The target is an anti-sigma factor antagonist from Lachnospiraceae.

Target sequence: MEYQIQENCLTVFMPKEVDHYSSEKIKQDADKLIQKKHIKHMIFDFKNTDFMDSSGIGVIMGRYRLLSIIGGEIWAVHVSERLKKTLLMSGVGKYIHVCEEEEVR

Starting antibody Fv, numbered sequentially along each chain: VH: QVQLVQSGAEVKKPGASVKVSCKAFGYTSTLYYIHWVRQAPGQGLEWVGWIYFDKGGTNYAQKFQGRVTMTRDTSISTAYMELSRLRSDDTAVYYCARMDPSYEDLDIWGQGTMVTVSS VL: DIQMTQSPSSVSASVGDRVTIACRASESVELQLNWYQQRPGKAPQLLIYAASNLASGVPSRFSGSGSGTDFTLTINSLQPEDFATYYCQQLFGNTATFGGGTKLEIK

Modelled complex:
């Protein structure tokens, strides 16, 4: 899992395809870091993501459940128009902050 | 190999409290939830709440707010649910079930603890 | 809280029949919907996770479908061991909610 930590914020750089296998890995690695590094906030960066199935919704919502215990917040950033539709239609916008895509080359 | 073992049946009078235990075997991580689910005789499943075993954070169903307390002791891998101000409609089997946060399902259940509240 | 409505509450059927059980959520739960089987006197067991995936060891005559608010459990060619009570359960956000259950009885 590609990631960056600044203070109590974990940024996860989501892969090109967020599917069942990549989601399982991301969940496990993120939860270990949340515990070990005392993470309060998360950013899911979708800059390089072309595809996400429902397992990706589970990654986001599971981390929301975990971090909400301590008042933490979650952002989805660099979200393409297609992925934005997927995220908002799933209802996650009630729980997390969904930010629009920046310019893609 | 993962197993949840619950404490034995309880008989209580109205107004009392009950504390049910749920001990985990075969899992060395603390990164899991314990859900509590009850079932009155002849009725369906009713979610009571969960506790995140690592940090001890809880979330309770609105119906049980103010009457339920969930705790855990990480040194003995045991979760607890305490229900206070018991009344006859609290008579039920109380289950614990474990959720790995990576899978978001309840695939491991305890055997259940019958709690009977009678006057 | 998200409300789960399950129908029918009971079904009488014969071995070999096809049975369909419905579950409706009051708001979208996407694919975060599980099905459990409970035999009399036993704890529930996970049957289907994420709307359509069979849990380990579950026979292929079971199938799940749906997304968002409307979900279906289908049992093809009922076997004697399938006479049990079935529950849907959402696990979206930070709460969990079960449907009222469907008791499947032998005709």
């Amino acid at each position: 899992m590609e990631y960056q930590i600044q203070e109590n914020c974990l940024t996860v750089f989501m892969p090109k395809e967020v599917d069942h296998y990549s989601s399982e890995k991301i969940k496990q690695d993120a939860d270990k870091l949340i515990q070990k590094k005392h993470i309060k906030h998360m950013i899911f960066d979708f800059k390089n993501t072309d595809f996400m199935d429902s397992s990706g919704i589970g990654v986001i919502m599971g981390r929301y459940r975990l971090l909400s215990i301590i008042g933490g917040e979650i952002w989805a950033v660099h979200v393409s128009e297609r992925l934005k539709k997927t995220l908002l239609m799933s209802g996650v916008g009630k729980y997390i902050h969904v930010c629009e895509e920046e310019e893609v080359r | 190999q993962v197993q949840l073992v619950q404490s034995g049946a309880e008989v209580k009078k109205p107004g009392a409290s009950v504390k049910v235990s749920c001990k985990a075997f075969g899992y060395t991580s603390t990164l899991y939830y314990i859900h509590w689910v009850r079932q009155a005789p002849g009725q369906g499943l009713e979610w009571v709440g969960w506790i995140y075993f690592d940090k001890g954070g809880t979330n309770y169903a609105q119906k049980f707010q103010g009457r339920v307390t969930m705790t855990r002791d990480t040194s003995i891998s045991t979760a607890y649910m305490e229900l206070s101000r018991l009344r006859s409609d609290d008579t039920a089997v109380y289950y614990c079930a474990r959720m790995d946060p990576s899978y978001e399902d309840l695939d491991i259940w305890g055997q259940g603890t019958m709690v009977t509240v009678s006057s | 809280d998200i409300q789960m409505t399950q129908s029918p509450s009971s079904v009488s059927a014969s071995v070999g029949d096809r049975v369909t059980i419905a579950c409706r959520a009051s708001e979208s739960v996407e694919l975060q919907l599980n099905w459990y089987q409970q035999r009399p006197g036993k704890a529930p067991q996970l049957l289907i996770y994420a709307a359509s995936n069979l849990a380990s060891g579950v026979p292929s005559r079971f199938s799940g479908s749906g997304s968002g608010t409307d979900f279906t459990l289908t049992i093809n060619s009922l076997q004697p061991e399938d006479f049990a009570t079935y529950y849907c359960q959402q696990l979206f956000g930070n709460t969990a909610t079960f449907g009222g259950g469907t008791k499947l009885e032998i005709k």

The structures and binding outcomes described here are all computed predictions, not measurements.

## Variant 1: H:G57D

For H:G57D, in CDR-H2, the model predicts impaired binding compared with the starting design. H:G57 only grazes target I69 (H: and L: mark the antibody's heavy and light chains, and target residues carry no prefix). With aspartate there, the complex has no reliable predicted arrangement, so there are no new contacts to inspect. A charged side chain may be hard to accommodate beside an isoleucine, or the loop may need glycine's backbone freedom. The starting sequence remains the working design.

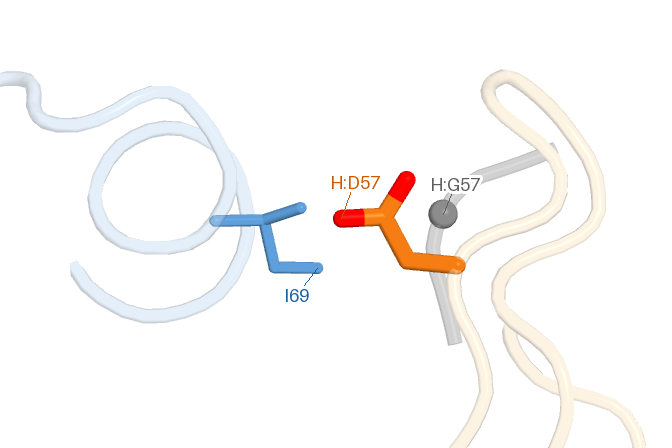
H:G57D near target I69, with the old residue in gray, the new one in orange and the target in blue. Only one of the repeated predictions is pictured each time, with dashes for its possible hydrogen bonds; only those that persist from model to model count as bonds in the text.

## Variant 2: H:E104L

Bearing H:E104L in CDR-H3, the antibody is predicted to bind less strongly than the working design. H:E104 forms a salt bridge with target R65, and the leucine version cannot be placed on the target with confidence. Leucine has roughly the bulk of glutamate but nothing to pair with a guanidinium group, so the missing charge is the likely cost. The mutation is dropped.

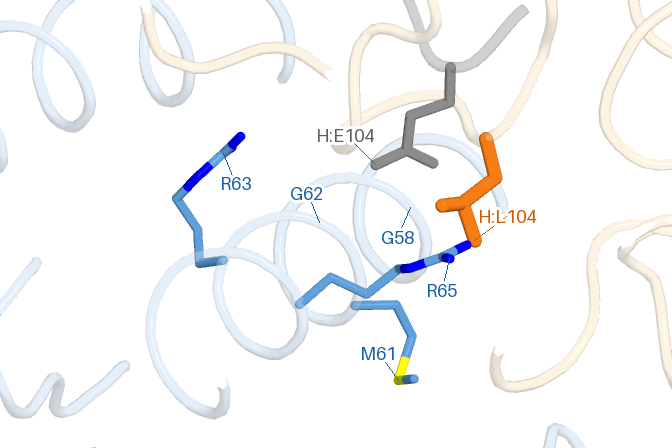
H:E104L with target G58, M61, G62, R63 and R65.

## Variant 3: H:E104D

Predicted affinity after H:E104D is improved. Glutamate and aspartate both make the salt bridge with target R65, so the contacts alone do not explain the gain. Aspartate is shorter by a methylene, and it may hold the same charge in place with less crowding or less loss of side-chain freedom. H:E104D enters the working design.

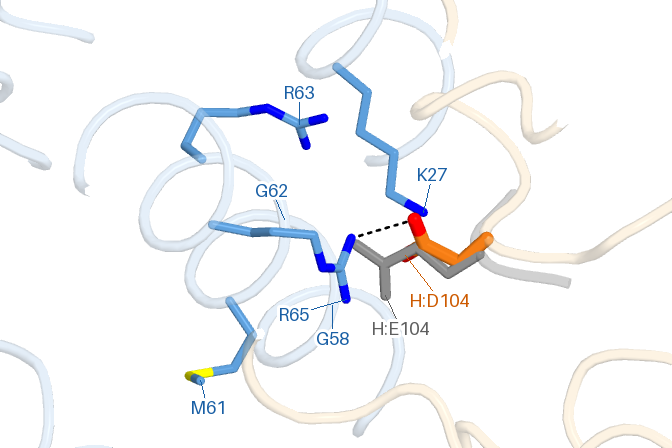
H:E104D with target K27, G58, M61, G62, R63 and R65.

## Variant 4: L:N94L

The L:N94L mutation, in CDR-L3, is classed by the model as strongly affinity-enhancing. Asparagine lies against target Y64 and R65, and leucine keeps both partners. An aromatic ring and the aliphatic stem of an arginine make reasonable neighbors for a nonpolar side chain.

The new interaction appears on the other chain, where H:D104 gains a salt bridge with target K27. The benefit may therefore come from how this particular Fv settles on the target as much as from local packing. L:N94L is carried forward.

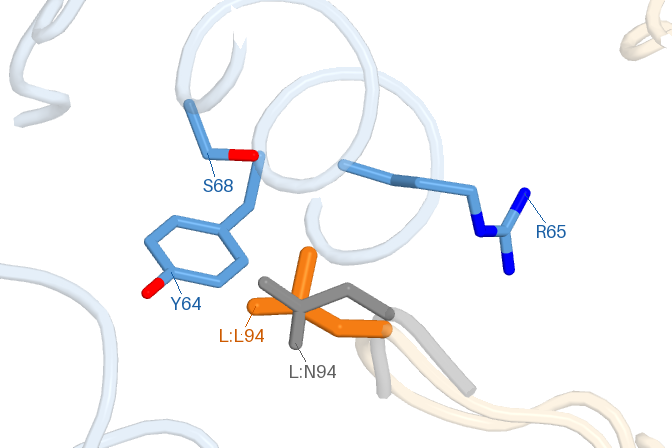
L:N94L beside target Y64, R65 and S68.

## Variant 5: H:Y103K

Taken alone, H:Y103K in CDR-H3 is expected to leave binding about as tight as in the working design. The tyrosine rests against target E24 and hydrogen-bonds to it, whereas lysine makes a salt bridge with the same residue. This looks like an even trade between two ways of engaging a carboxylate, perhaps because the charge pair must pay for shedding water. The working design keeps H:Y103.

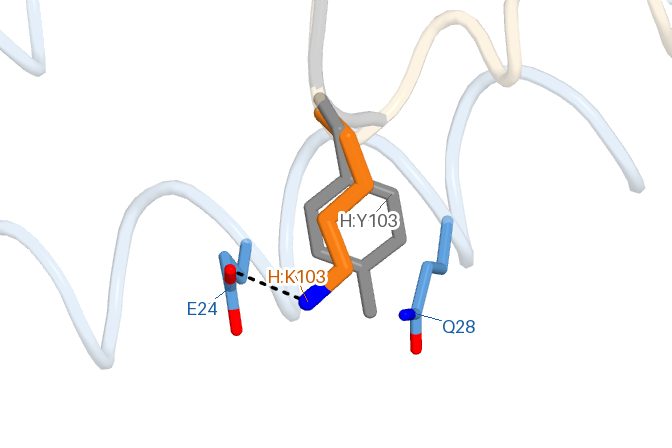
H:Y103K with target E24 and Q28.

## Variant 6: L:E30S

For L:E30S, in CDR-L1, the model gives essentially unaltered binding. The glutamate hydrogen-bonds to target S54 and lies against I57 and S90, while the shorter serine only brushes these residues. Meanwhile L:F92 picks up packing against target G91 and Y95, which may offset the loss. The acidic side chain appears dispensable, but the working design stays as it is.

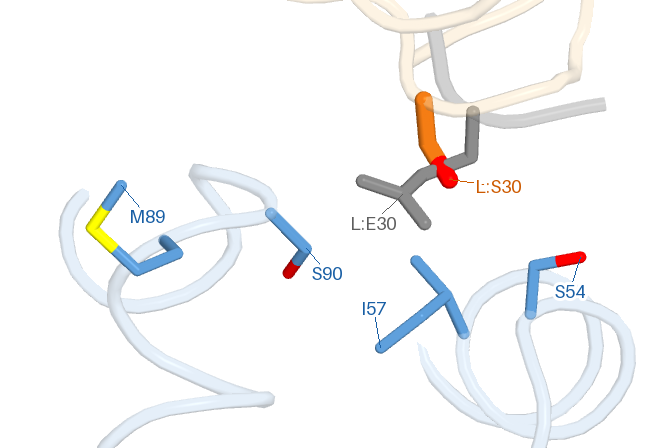
L:E30S with target S54, I57, M89 and S90.

## Variant 7: H:Y52M+L:L91W

With H:Y52M+L:L91W, the antibody is predicted to bind far less strongly. In CDR-H2, H:Y52 covers target L66 and I69, and methionine retains only I69. In CDR-L3, tryptophan preserves the backbone hydrogen bond that L:L91 makes to target R65 and adds packing against that arginine.

The surroundings shift as well. H:Y33 and H:W50 both lose their packing against R65, H:Y33 now meets target L66, and H:L31 comes away from target K32. The bulky indole may displace the aromatic residues around R65, or losing the tyrosine ring may loosen the hydrophobic patch. The two effects cannot be separated here, and neither mutation is kept.

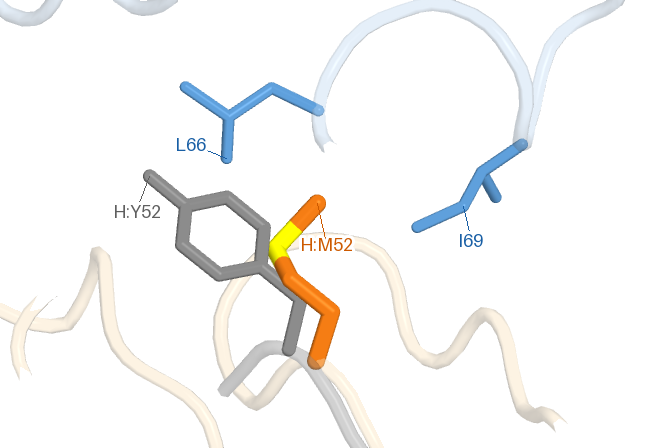
H:Y52M with target L66 and I69.

## Variant 8: L:E30S+L:L94Y

Computed affinity after L:E30S+L:L94Y is sharply reduced. In the working design, L:E30 contacts target S54, I57 and S90, and L:L94 sits against target Y64 and R65. The variant yields no trustworthy complex for comparison. Since L:E30S alone is neutral, suspicion falls on the tyrosine, whose long, rigid ring may not fit where leucine does. The pair is set aside.

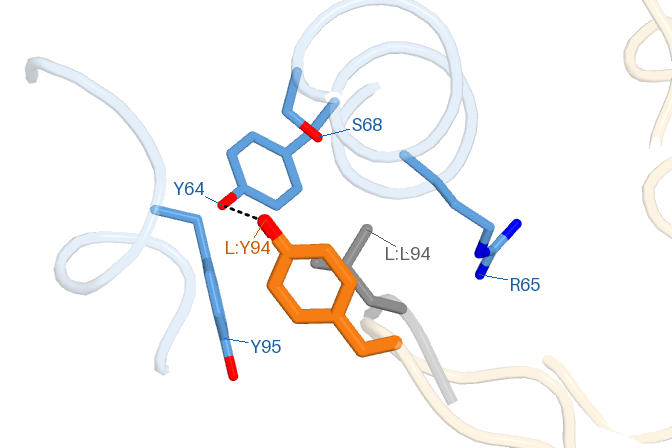
L:L94Y with target Y64, R65, S68 and Y95.

## Variant 9: L:L94D

The model classes L:L94D as strongly affinity-reducing. Leucine rests against target Y64 and R65, but with aspartate the binding arrangement is too uncertain to read. An acid might seem a natural partner for R65, yet that arginine already pairs with H:D104. A carboxylate here may instead be forced to shed water against the tyrosine ring and the arginine's stem, with little in return. L:L94 stays.

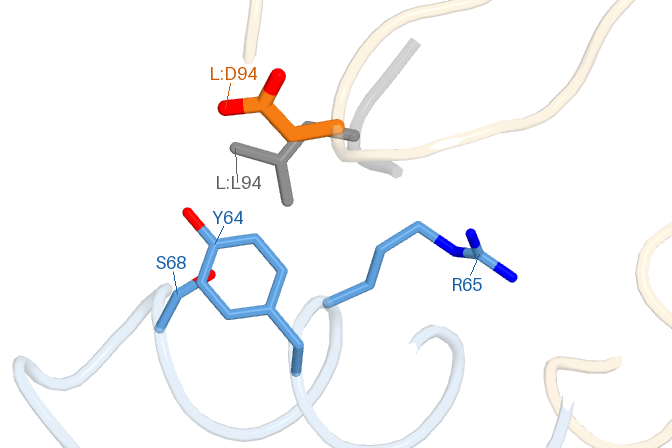
L:L94D with target Y64, R65 and S68.

## Variant 10: H:P101L

On its own, H:P101L in CDR-H3 is expected to make binding far weaker than in the working design. The proline makes only glancing contact with target K27, D31 and R63, and the leucine variant has no dependable placement on the target. Such light contacts do not account for so large a loss. Proline may be shaping the loop that presents H:D104, or leucine may simply need more room than is available. The proline is retained.

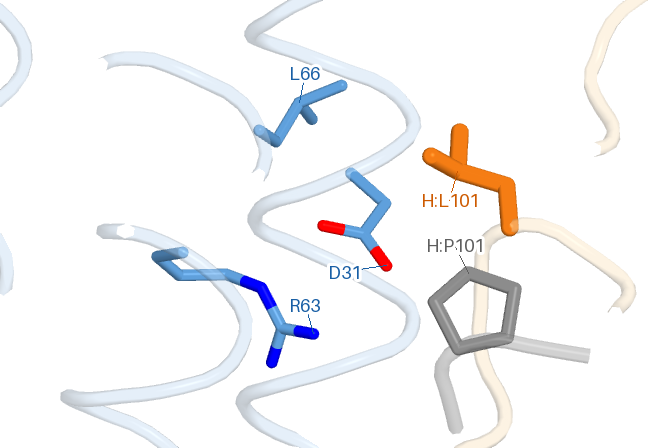
H:P101L with target D31, R63 and L66.

## Variant 11: L:E30S+L:L31T

For L:E30S+L:L31T, both in CDR-L1, the model predicts improved binding. Serine again gives up the glutamate's hydrogen bond to target S54 and only skims S54, I57 and S90. Next door, threonine keeps the leucine's packing against S54 and adds a hydrogen bond to it. Elsewhere, L:S28 gains a hydrogen bond to the backbone of target S90 and L:F92 settles against target G91 and Y95, while H:T30 loses a hydrogen bond to target Q35.

Because L:E30S alone is neutral, L:L31T seems to make the difference, though it may depend on the serine beside it. A plausible reading is that a smaller, polar residue suits the hydroxyl of S54 better than leucine does. Both mutations join the working design.

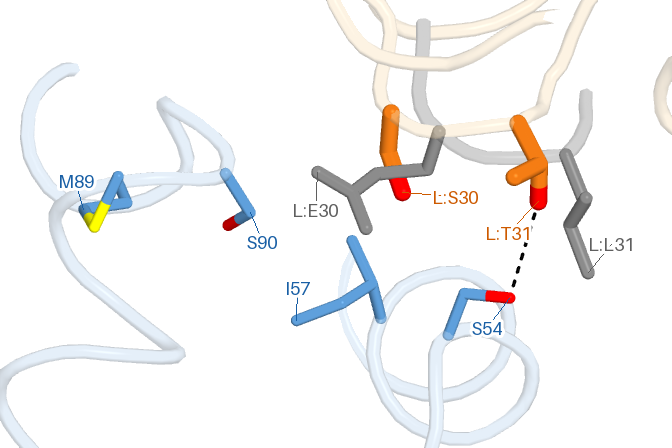
L:E30S+L:L31T with target S54, I57, M89 and S90.

## Variant 12: H:L31F

Carrying H:L31F in CDR-H1, the antibody is predicted to bind with much the same strength. Leucine touches target K32 and Q35, and phenylalanine keeps only Q35. H:D54 loses its hydrogen bond and packing with Q35, H:Y103 loses its packing against target E24, and H:P101 gains contact with target L66. That so much can change at no net cost suggests a forgiving region around Q35. The working design keeps H:L31.

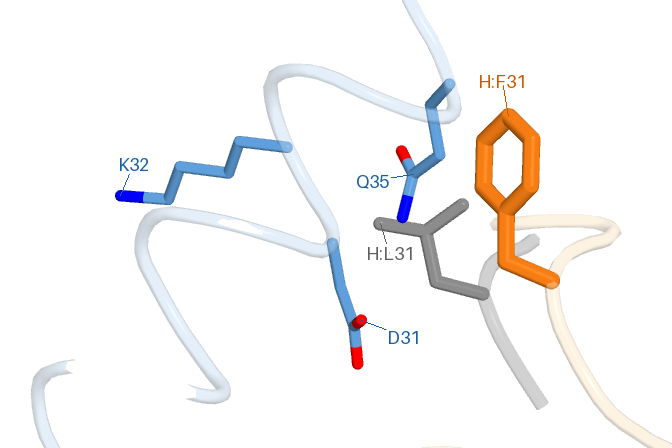
H:L31F with target D31, K32 and Q35.

## Variant 13: H:Y33V+H:K55F

Predicted affinity after H:Y33V+H:K55F is greatly reduced. H:Y33, in CDR-H1, lies against target R65, whereas valine makes no consistent contact with the target. In CDR-H2, H:K55 hardly reaches target I34, and phenylalanine instead lies against L66 and I69.

R65 also loses its packing with H:M99 and its hydrogen bond to the backbone of L:G93. The added hydrophobic contact apparently cannot make up for stripping partners from this arginine, although neither mutation is tested alone. Both are discarded.

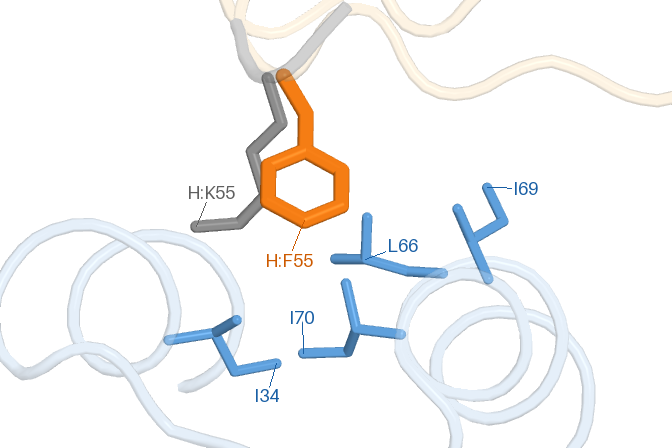
H:K55F with target I34, L66, I69 and I70.

## Variant 14: L:L94N

The reversion L:L94N is classed by the model as roughly affinity-neutral. Leucine contacts target Y64 and R65, while asparagine now touches only Y64. The opposite change gives a large predicted gain in variant 4, and the local contacts do not explain the asymmetry. CDR-L1 has changed in between, so its new contacts may steady the light chain enough to make leucine less important. L:L94 remains in the working design.

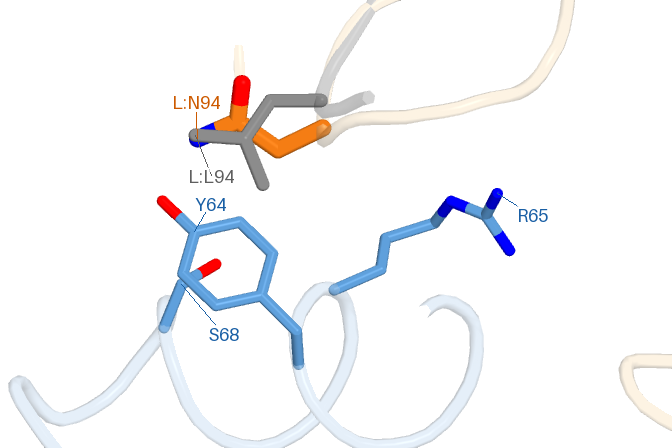
L:L94N with target Y64, R65 and S68.

## Variant 15: L:T31N

Taken alone, the L:T31N variant is expected to bind about as tightly as the working design. Asparagine stays against target S54 but lacks the threonine's hydrogen bond. That bond therefore seems unnecessary, and the gain in variant 11 more likely reflects replacing leucine with a compact polar residue, together with the adjustments nearby. L:T31 is kept.

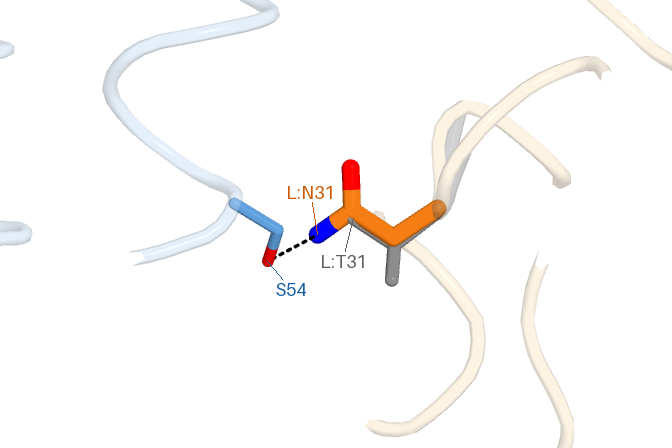
L:T31N beside target S54.

## The final design

The best design overall is variant 11, which carries H:E104D+L:E30S+L:L31T+L:N94L. It is predicted to bind far better than the start, and its interface is modelled with confidence.

Final sequence: VH: QVQLVQSGAEVKKPGASVKVSCKAFGYTSTLYYIHWVRQAPGQGLEWVGWIYFDKGGTNYAQKFQGRVTMTRDTSISTAYMELSRLRSDDTAVYYCARMDPSYDDLDIWGQGTMVTVSS VL: DIQMTQSPSSVSASVGDRVTIACRASESVSTQLNWYQQRPGKAPQLLIYAASNLASGVPSRFSGSGSGTDFTLTINSLQPEDFATYYCQQLFGLTATFGGGTKLEIK

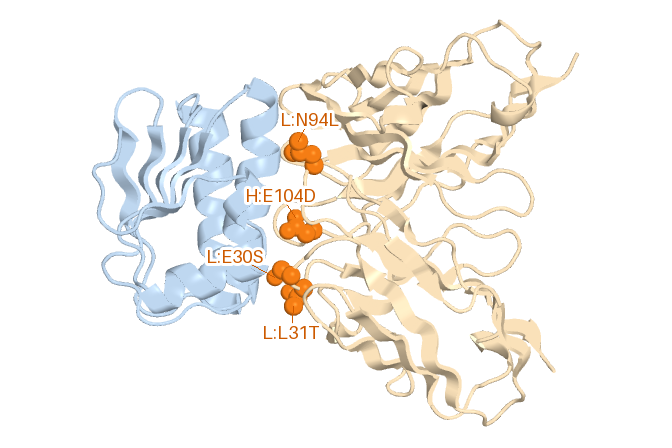
The whole final complex, with the target in pale blue, the antibody in pale orange and the side chains that differ from the start as orange spheres.

## What this target wants from a binder

Above all, the predictions favor surrounding target R65. H:Y33, H:W50, H:M99 and L:L94 pack around it, the backbones of L:L91 and L:G93 hydrogen-bond to it, and H:D104 supplies the countercharge while also reaching target K27. At H:104, aspartate is preferred to glutamate, and leucine is disfavored. Both double mutants that visibly pull heavy-chain aromatic residues off R65 fare much worse.

The modelled interface also uses nonpolar surfaces on either side. H:Y52 covers target L66 and I69, and L:F92 lies against target I57, M61, G91, V92 and Y95, though L:F92 is never varied. Near target S54, the predictions favor threonine or asparagine at L:31, alongside serine at L:30. At L:94 they favor leucine, with asparagine comparable once those CDR-L1 changes are present.

There is some latitude at H:103, where tyrosine or lysine can engage target E24, and at H:31, where leucine or phenylalanine can meet target Q35. The predictions argue against tyrosine or aspartate at L:94, and against replacing H:G57 with aspartate or H:P101 with leucine, however lightly that glycine and proline seem to touch the target.